Q: What surface does the antibody Fv cover on this target, the N-terminal domain of a Sulfitobacter resolvase?

A: It covers a hydrophobic patch between helices, an adjoining stretch of strand and loop, and several acidic side chains nearby. All structures and effects on binding here are computed predictions, not measurements.

Q: Here is the target: MPAYLISYSTATEQTRADLDEFMDVLGAVPLGECLCGLEMNLGLDAFRDWLTSQLEECDALVVIELRPRFKQSSQNLSREAVAWLEEMLKPRAV

And the starting design: VH: QVKLVESGGGVVQPGRSLRLSCEASGFKFRNSIMHWVRQAPGKGLEWVAVIEGILNMIYYADSVKGRFTISRDNSKNTVFMQMDSLRAEDTAVYYCHRHVKSFYKQESYWGQGTLVTVSS VL: DIQMTQSPSTLSASVGDRVTITCRASQFVFFYHAWYQQKPGKAPKLLIYKTSNLESGVPSRFSGSGSETHFTLTISSLQPDDVATYYCQEDRNFPLTFGQGTKVEIK

A model of the two together, with the target as the first chain:
Amino acid sequence: MPAYLISYSTATEQTRADLDEFMDVLGAVPLGECLCGLEMNLGLDAFRDWLTSQLEECDALVVIELRPRFKQSSQNLSREAVAWLEEMLKPRAV
Amino acid sequence: QVKLVESGGGVVQPGRSLRLSCEASGFKFRNSIMHWVRQAPGKGLEWVAVIEGILNMIYYADSVKGRFTISRDNSKNTVFMQMDSLRAEDTAVYYCHRHVKSFYKQESYWGQGTLVTVSS
Amino acid sequence: DIQMTQSPSTLSASVGDRVTITCRASQFVFFYHAWYQQKPGKAPKLLIYKTSNLESGVPSRFSGSGSETHFTLTISSLQPDDVATYYCQEDRNFPLTFGQGTKVEIK
Repeated sequence: MPAYLISYSTATEQTRADLDEFMDVLGAVPLGECLCGLEMNLGLDAFRDWLTSQLEECDALVVIELRPRFKQSSQNLSREAVAWLEEMLKPRAV
Repeated sequence: QVKLVESGGGVVQPGRSLRLSCEASGFKFRNSIMHWVRQAPGKGLEWVAVIEGILNMIYYADSVKGRFTISRDNSKNTVFMQMDSLRAEDTAVYYCHRHVKSFYKQESYWGQGTLVTVSS
Repeated sequence: DIQMTQSPSTLSASVGDRVTITCRASQFVFFYHAWYQQKPGKAPKLLIYKTSNLESGVPSRFSGSGSETHFTLTISSLQPDDVATYYCQEDRNFPLTFGQGTKVEIK
């Protein structure tokens, strides 16, 4: 199942609040201010198109699809956030 | 405060159809995630379907794929399940269920259930 | 799909006993785990969400613990009102998966 890092920066607070709510309901794990992780059975292009539909043209968006064995380093995250990052980046053993 | 009320259950013969409804109140229904979960007599809980209104995603259990259709009407705060080609093994109490995977909130609510009996 | 396996299937204990039910997931489910109580003819009732959080109105004798793939529900002092079937649930991804249930009885 695909896993994403999502970061957005919005001109209006209402746009941010609405998107924060949607991400939380979808099960996103907060990784920082305006940064979350989400495991979603939806391809990158479709997910990006939906995210863009929630934003204004001036708003910023970054979506990164995580892969196993990507390296990460983190400081002062919740235990849940660290566990999520470790699991999403863990090598796949079959 | 959160209230889910199922209806549309009944006794039908195999091969027939039924349509279940779940009327919701006490929360923001638009873009909500709603499930159907069933329980055969004397058996455990089995997830059946979900309708996810944020990304417009729908998923079914393999046992009902191609026969059941979940849908919603936001103007009526209602989730539906059209059940076609019913089989004896579909006999169960069907629960409307609100459950979301939220980091910050807890939302897990059940209706009272509606009984569907499929027998000759 | 994630398989949830509960143990034991049936548990008989005396009033006041400490009761433990276990649930194992076939895959990592993080903290996205819940426990439900169901009495005959009633809908399931949430007891524990996100592994260890007690739902409002649930007696403090109930507690949950665990992580990742191994989870427990504990009743510190079994009461007659606790006679029911208990289900574990994961909600990492769809489909939602329930354990097969544990029937708790007073001996």

How do they meet?

A: H: and L: mark the antibody's heavy and light chains, each numbered sequentially; target residues have no prefix. In CDR-H2, H:I54 and H:L55 cover the patch around L26 and W50. CDR-H3 runs past D24 and P30, CDR-L1 rests on the helix from E80 to M88, and CDR-L3 reaches E39. Each variant is made from the baseline, the best design so far.

Q: What does H:L55W/L:F31L do?

A: The modelled interface deteriorates. H:L55 sits among L26, M40, L42 and W50, and L:F31 lies against E80. Tryptophan may crowd the first site, or leucine underfill the second, but the variant has no reliable placement to settle this.

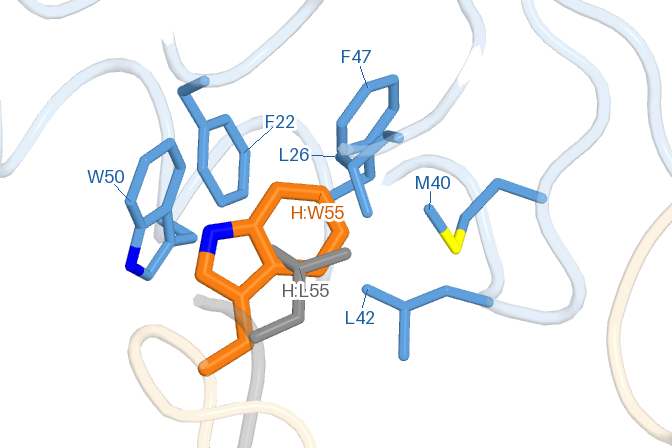
H:L55W near L26, M40, L42 and W50, with the old side chain gray, the new one orange and target residues blue. The close-ups each come from a single predicted structure, whose polar contacts are dashed; only those that persist from model to model count as bonds in the text.

Q: And H:I54F/L:Y32T?

A: Predicted affinity is lower. H:I54 fits against F22, V25, L26 and W50, whereas L:Y32 only grazes G27 and V29. A rigid ring might not suit the isoleucine's site, though the binding mode becomes uncertain and either change could be responsible.

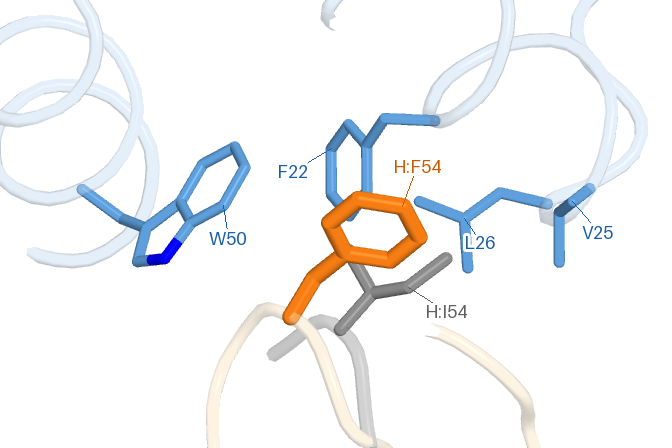
H:I54F with F22, V25, L26 and W50.

Q: How about H:L55Y/H:K105R?

A: This pair lowers predicted affinity. The tyrosine keeps L42 and W50 and reaches A46, but gives up L26 and M40, while H:E52 also loses L26. H:R105 forms salt bridges with E21 and D24 where lysine had no steady partner. The lost hydrophobic packing may outweigh them.

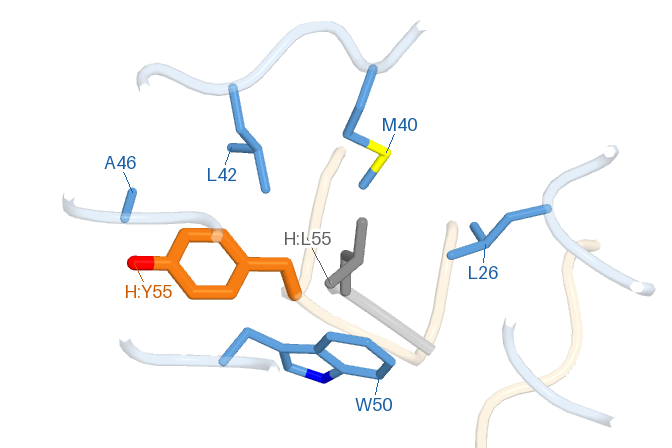
H:L55Y with L26, M40, L42, A46 and W50.

Q: What follows from H:S102T/L:F28L?

A: The modelled interface deteriorates sharply, leaving no dependable pose. In the baseline, H:S102 hydrogen-bonds to D24 and L:F28 leans on E87. Threonine retains a hydroxyl, but its extra methyl may not fit; the loss of the ring could also matter.

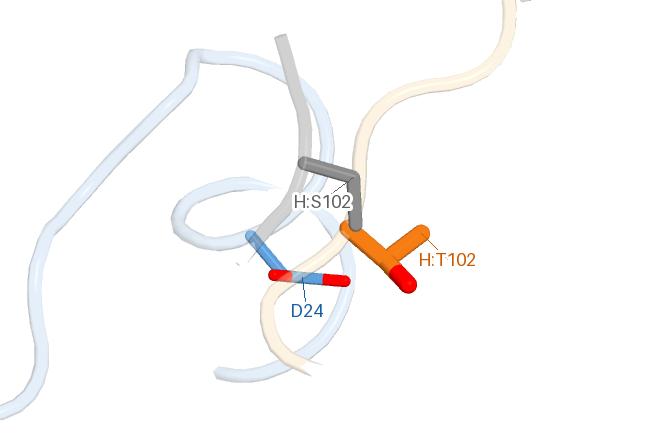
H:S102T beside D24, laid onto the baseline pose.

Q: What about L:R92M?

A: Predicted affinity is much lower. L:R92 forms a salt bridge with E39, which neutral methionine cannot supply. The antibody no longer docks convincingly after this single change, suggesting that the charge pair anchors it.

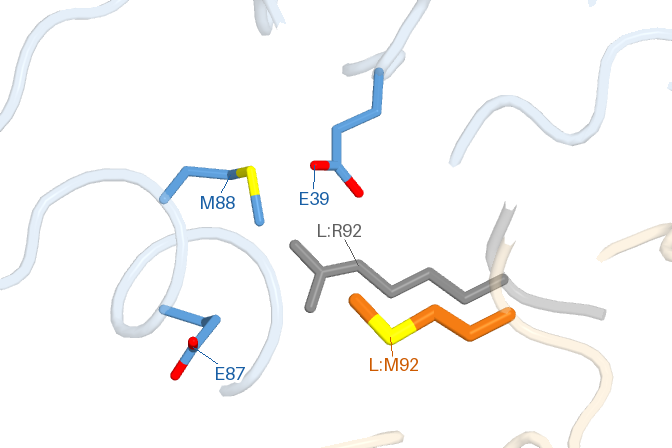
L:R92M with E39, E87 and M88.

Q: And H:K101S/L:R92L?

A: Here predicted affinity falls a long way, and the placement is unreliable. Leucine cannot make the E39 salt bridge either. H:K101 touches G27 and bonds to it backbone to backbone, which serine could in principle preserve, but its own effect is not isolated.

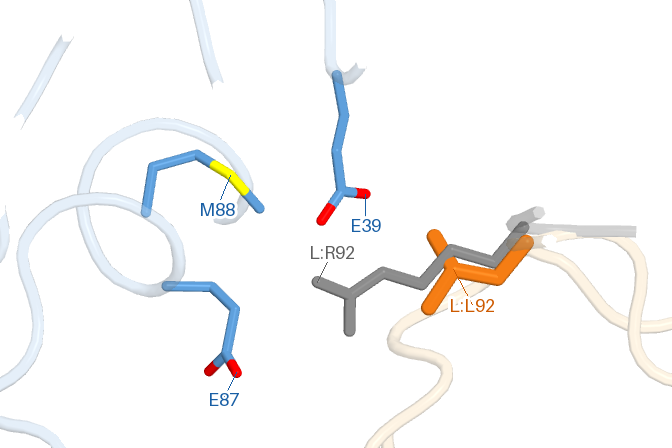
L:R92L with E39, E87 and M88, laid onto the baseline pose.

Q: What does H:S102N do?

A: The modelled interface deteriorates greatly, with no trustworthy pose. Asparagine can donate hydrogen bonds but is larger than serine. Together with the threonine variant, this suggests that the spot beside D24 needs a small donor.

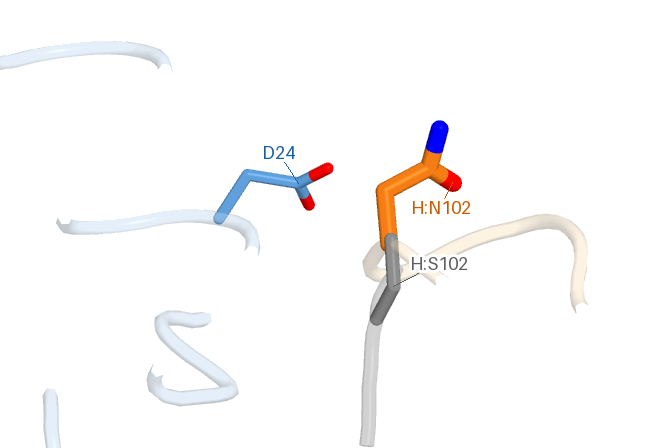
H:S102N beside D24, laid onto the baseline pose.

Q: How does L:R92N/L:N93H fare?

A: Its predicted affinity is far lower, and its position unresolved. These CDR-L3 changes replace the partners of E39 and M1, respectively. Asparagine is polar but lacks arginine's reach and charge, which may be enough to explain the result.

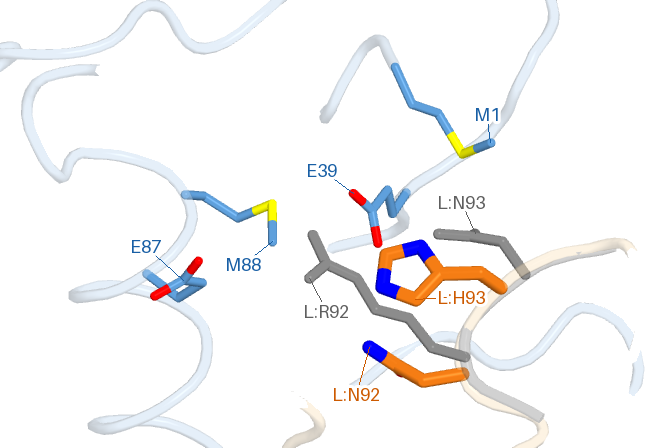
L:R92N/L:N93H with M1, E39, E87 and M88, laid onto the baseline pose.

Q: And L:Y32K/L:N93R?

A: The modelled interface deteriorates severely. Long, positive side chains replace a tyrosine skimming G27 and V29 and an asparagine touching M1. No credible pose shows why, but adding positive charge near an acidic surface is evidently not enough.

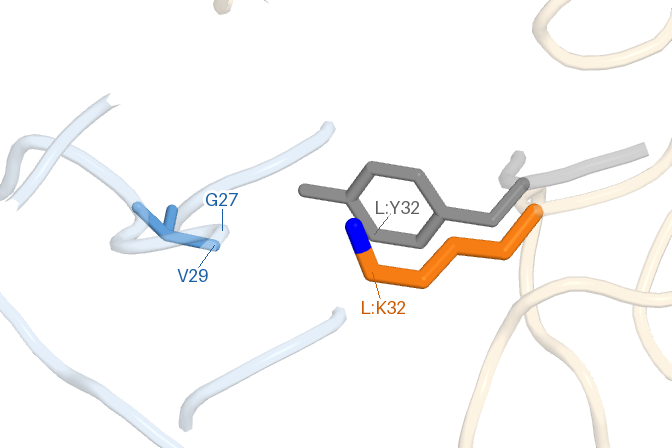
L:Y32K with G27 and V29, laid onto the baseline pose.

Q: What happens with H:M57L?

A: Predicted affinity is about the same. Methionine touches M40 and N41, leucine finds no steady partner, and H:L55 loses L42. These contacts at the patch's edge seem to contribute little. The starting design remains the baseline.

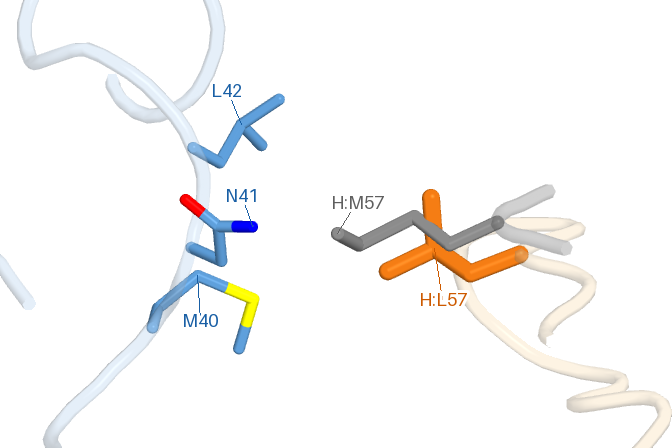
H:M57L with M40, N41 and L42.

Q: And H:V100D?

A: The modelled interface improves, making this the new baseline. Valine has no lasting target contact, while aspartate rests against V25. Neighbouring H:K101 gains a backbone hydrogen bond to V25 and stops packing against G27, and H:L55 loses L42. Aspartate is no natural partner for valine, so the benefit may come from repositioning CDR-H3.

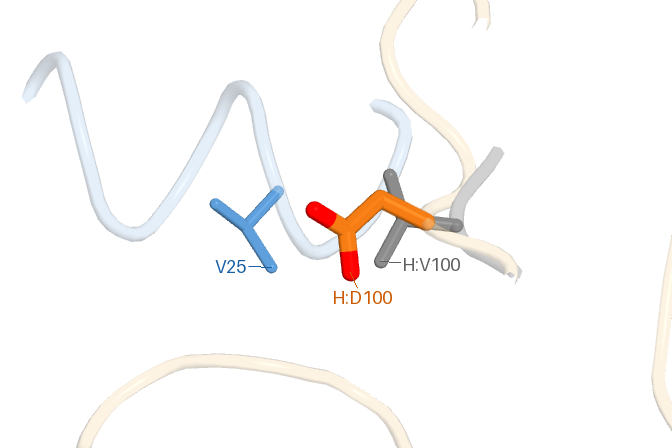
H:V100D beside V25.

Q: What does L:F28Y/L:F30Y bring?

A: The modelled interface holds roughly steady, so the baseline stays. L:Y28 keeps E87 and adds K90, while L:Y30 covers A83, W84, E87 and M88 just as phenylalanine does. L:R92 gains a salt bridge to E87. The hydroxyls seem tolerated, but the extra contacts bring no clear benefit.

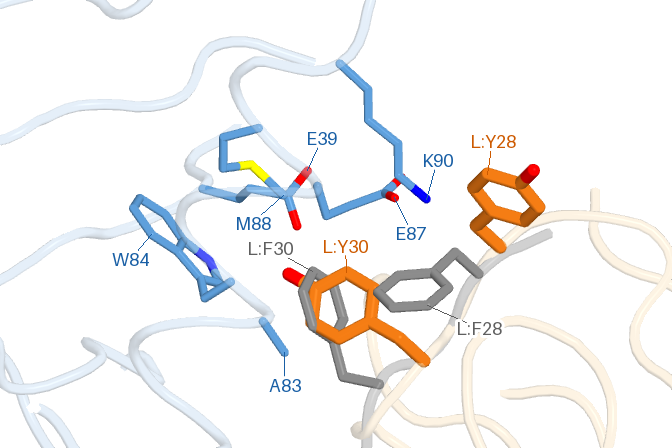
L:F28Y/L:F30Y with A83, W84, E87, M88 and K90.

Q: How about H:F103Y/L:F30L?

A: Predicted affinity is higher, and both changes join the baseline. H:Y103 keeps the ring against V29, P30 and E80, bonds to D24 through its backbone and adds a hydrogen bond to S78. L:L30 retains A83, W84 and E87 but lets go of M88. Meanwhile L:R92 packs and pairs with E87, and H:L55 regains L42. Neither change can be credited alone.

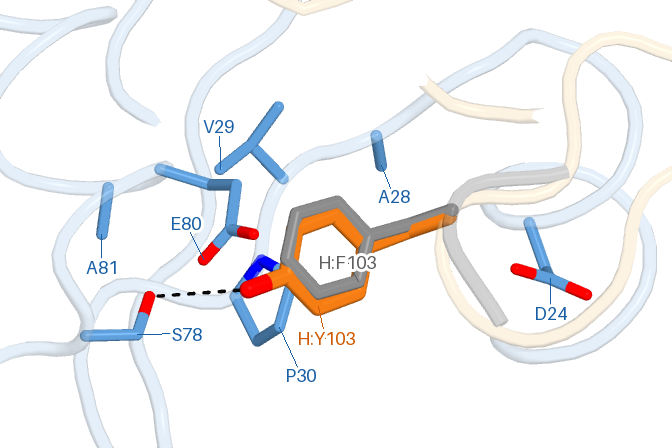
H:F103Y with D24, V29, P30, S78 and E80.

Q: And H:K28G/H:Y103S?

A: With these, the modelled interface deteriorates. Glycine removes the salt bridge that H:K28 makes with E21 in the baseline. H:S103 keeps the backbone bond to D24 but loses V29, P30, E80 and S78. New contacts elsewhere, including H:M57 with M40 and L:Y32 with the G27 backbone, apparently cannot offset the combined losses.

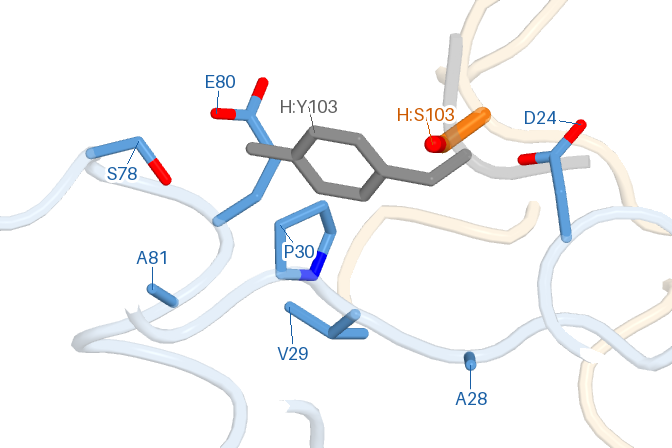
H:Y103S with D24, V29, P30, S78 and E80.

Q: What comes of H:Y103W/L:F28E?

A: Predicted affinity is essentially unchanged, and the baseline stands. Tryptophan preserves the ring packing and backbone bond, reaching A81 but losing the S78 hydrogen bond. L:E28 still touches E87, now placing like charges together, and H:Y104 gains D24. Either both changes are tolerated or their effects cancel.

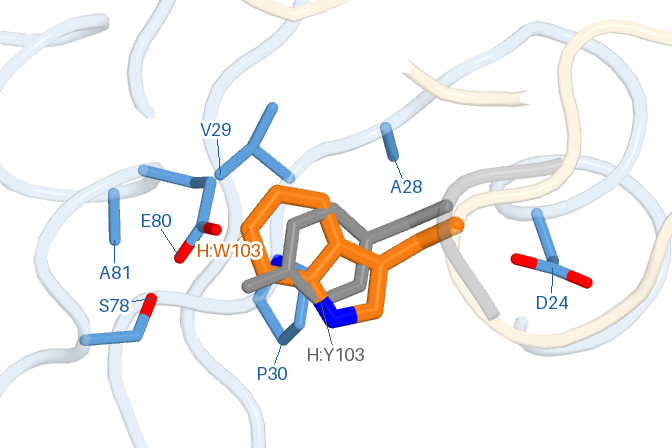
H:Y103W with D24, V29, P30, E80 and A81.

Q: And H:N31I/H:N56G?

A: The modelled interface improves, and both changes are kept. In CDR-H1, asparagine touches only F22, whereas isoleucine spreads across E21, F22 and V25, plausibly extending the hydrophobic cover. Position H:56 has no steady contact before or after, though glycine could ease the loop's turn. H:S102 packs closer to D24 and H:E52 loses L26. The contributions cannot be separated.

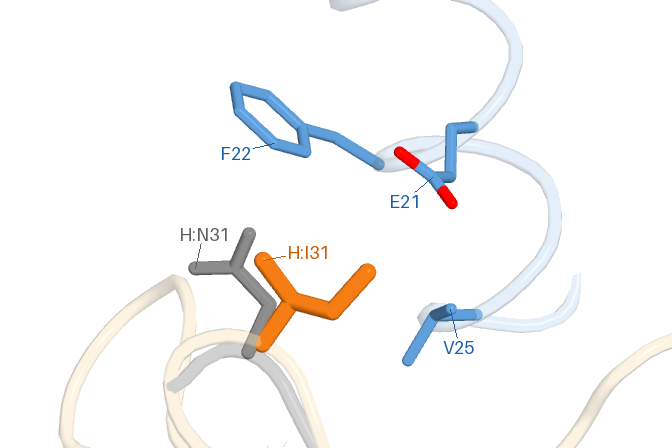
H:N31I with E21, F22 and V25.

Q: Which design is best overall?

A: The one carrying H:N31I/H:N56G/H:V100D/H:F103Y/L:F30L. Its modelled interface is confidently placed, and its predicted affinity is far higher than the starting design's.

Its sequence is: VH: QVKLVESGGGVVQPGRSLRLSCEASGFKFRISIMHWVRQAPGKGLEWVAVIEGILGMIYYADSVKGRFTISRDNSKNTVFMQMDSLRAEDTAVYYCHRHDKSYYKQESYWGQGTLVTVSS VL: DIQMTQSPSTLSASVGDRVTITCRASQFVLFYHAWYQQKPGKAPKLLIYKTSNLESGVPSRFSGSGSETHFTLTISSLQPDDVATYYCQEDRNFPLTFGQGTKVEIK

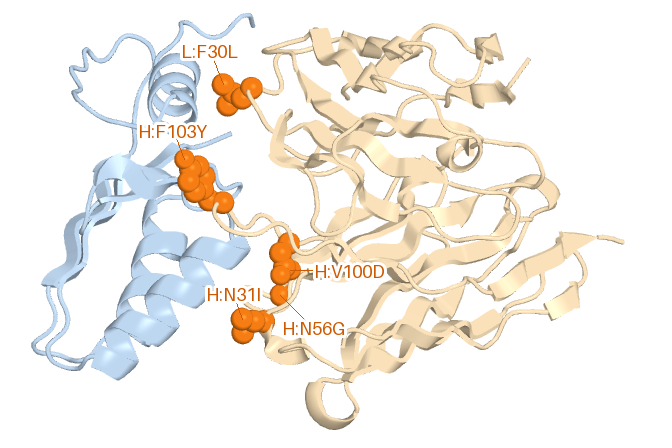
The final complex, with the target pale blue, the binder pale orange and side chains that differ from the start as orange spheres.

Q: What does this target want from a binder?

A: The predictions favor aliphatic side chains at H:31, H:54 and H:55 over the patch of F22, V25, L26 and W50. In CDR-H3, they favor aspartate at H:100, a small serine at H:102 beside D24, and an aromatic ring at H:103 across V29 and P30. Positive charge suits particular sites: L:R92 between E39 and E87, and possibly H:K28 beside E21. H:57, L:28 and L:30 appear more forgiving.

The clearest things to avoid are removing the arginine at L:92 and enlarging H:S102. Aromatic rings at H:54 or H:55 and replacements for L:Y32 or L:N93 also look unfavorable, though that evidence comes only from paired changes.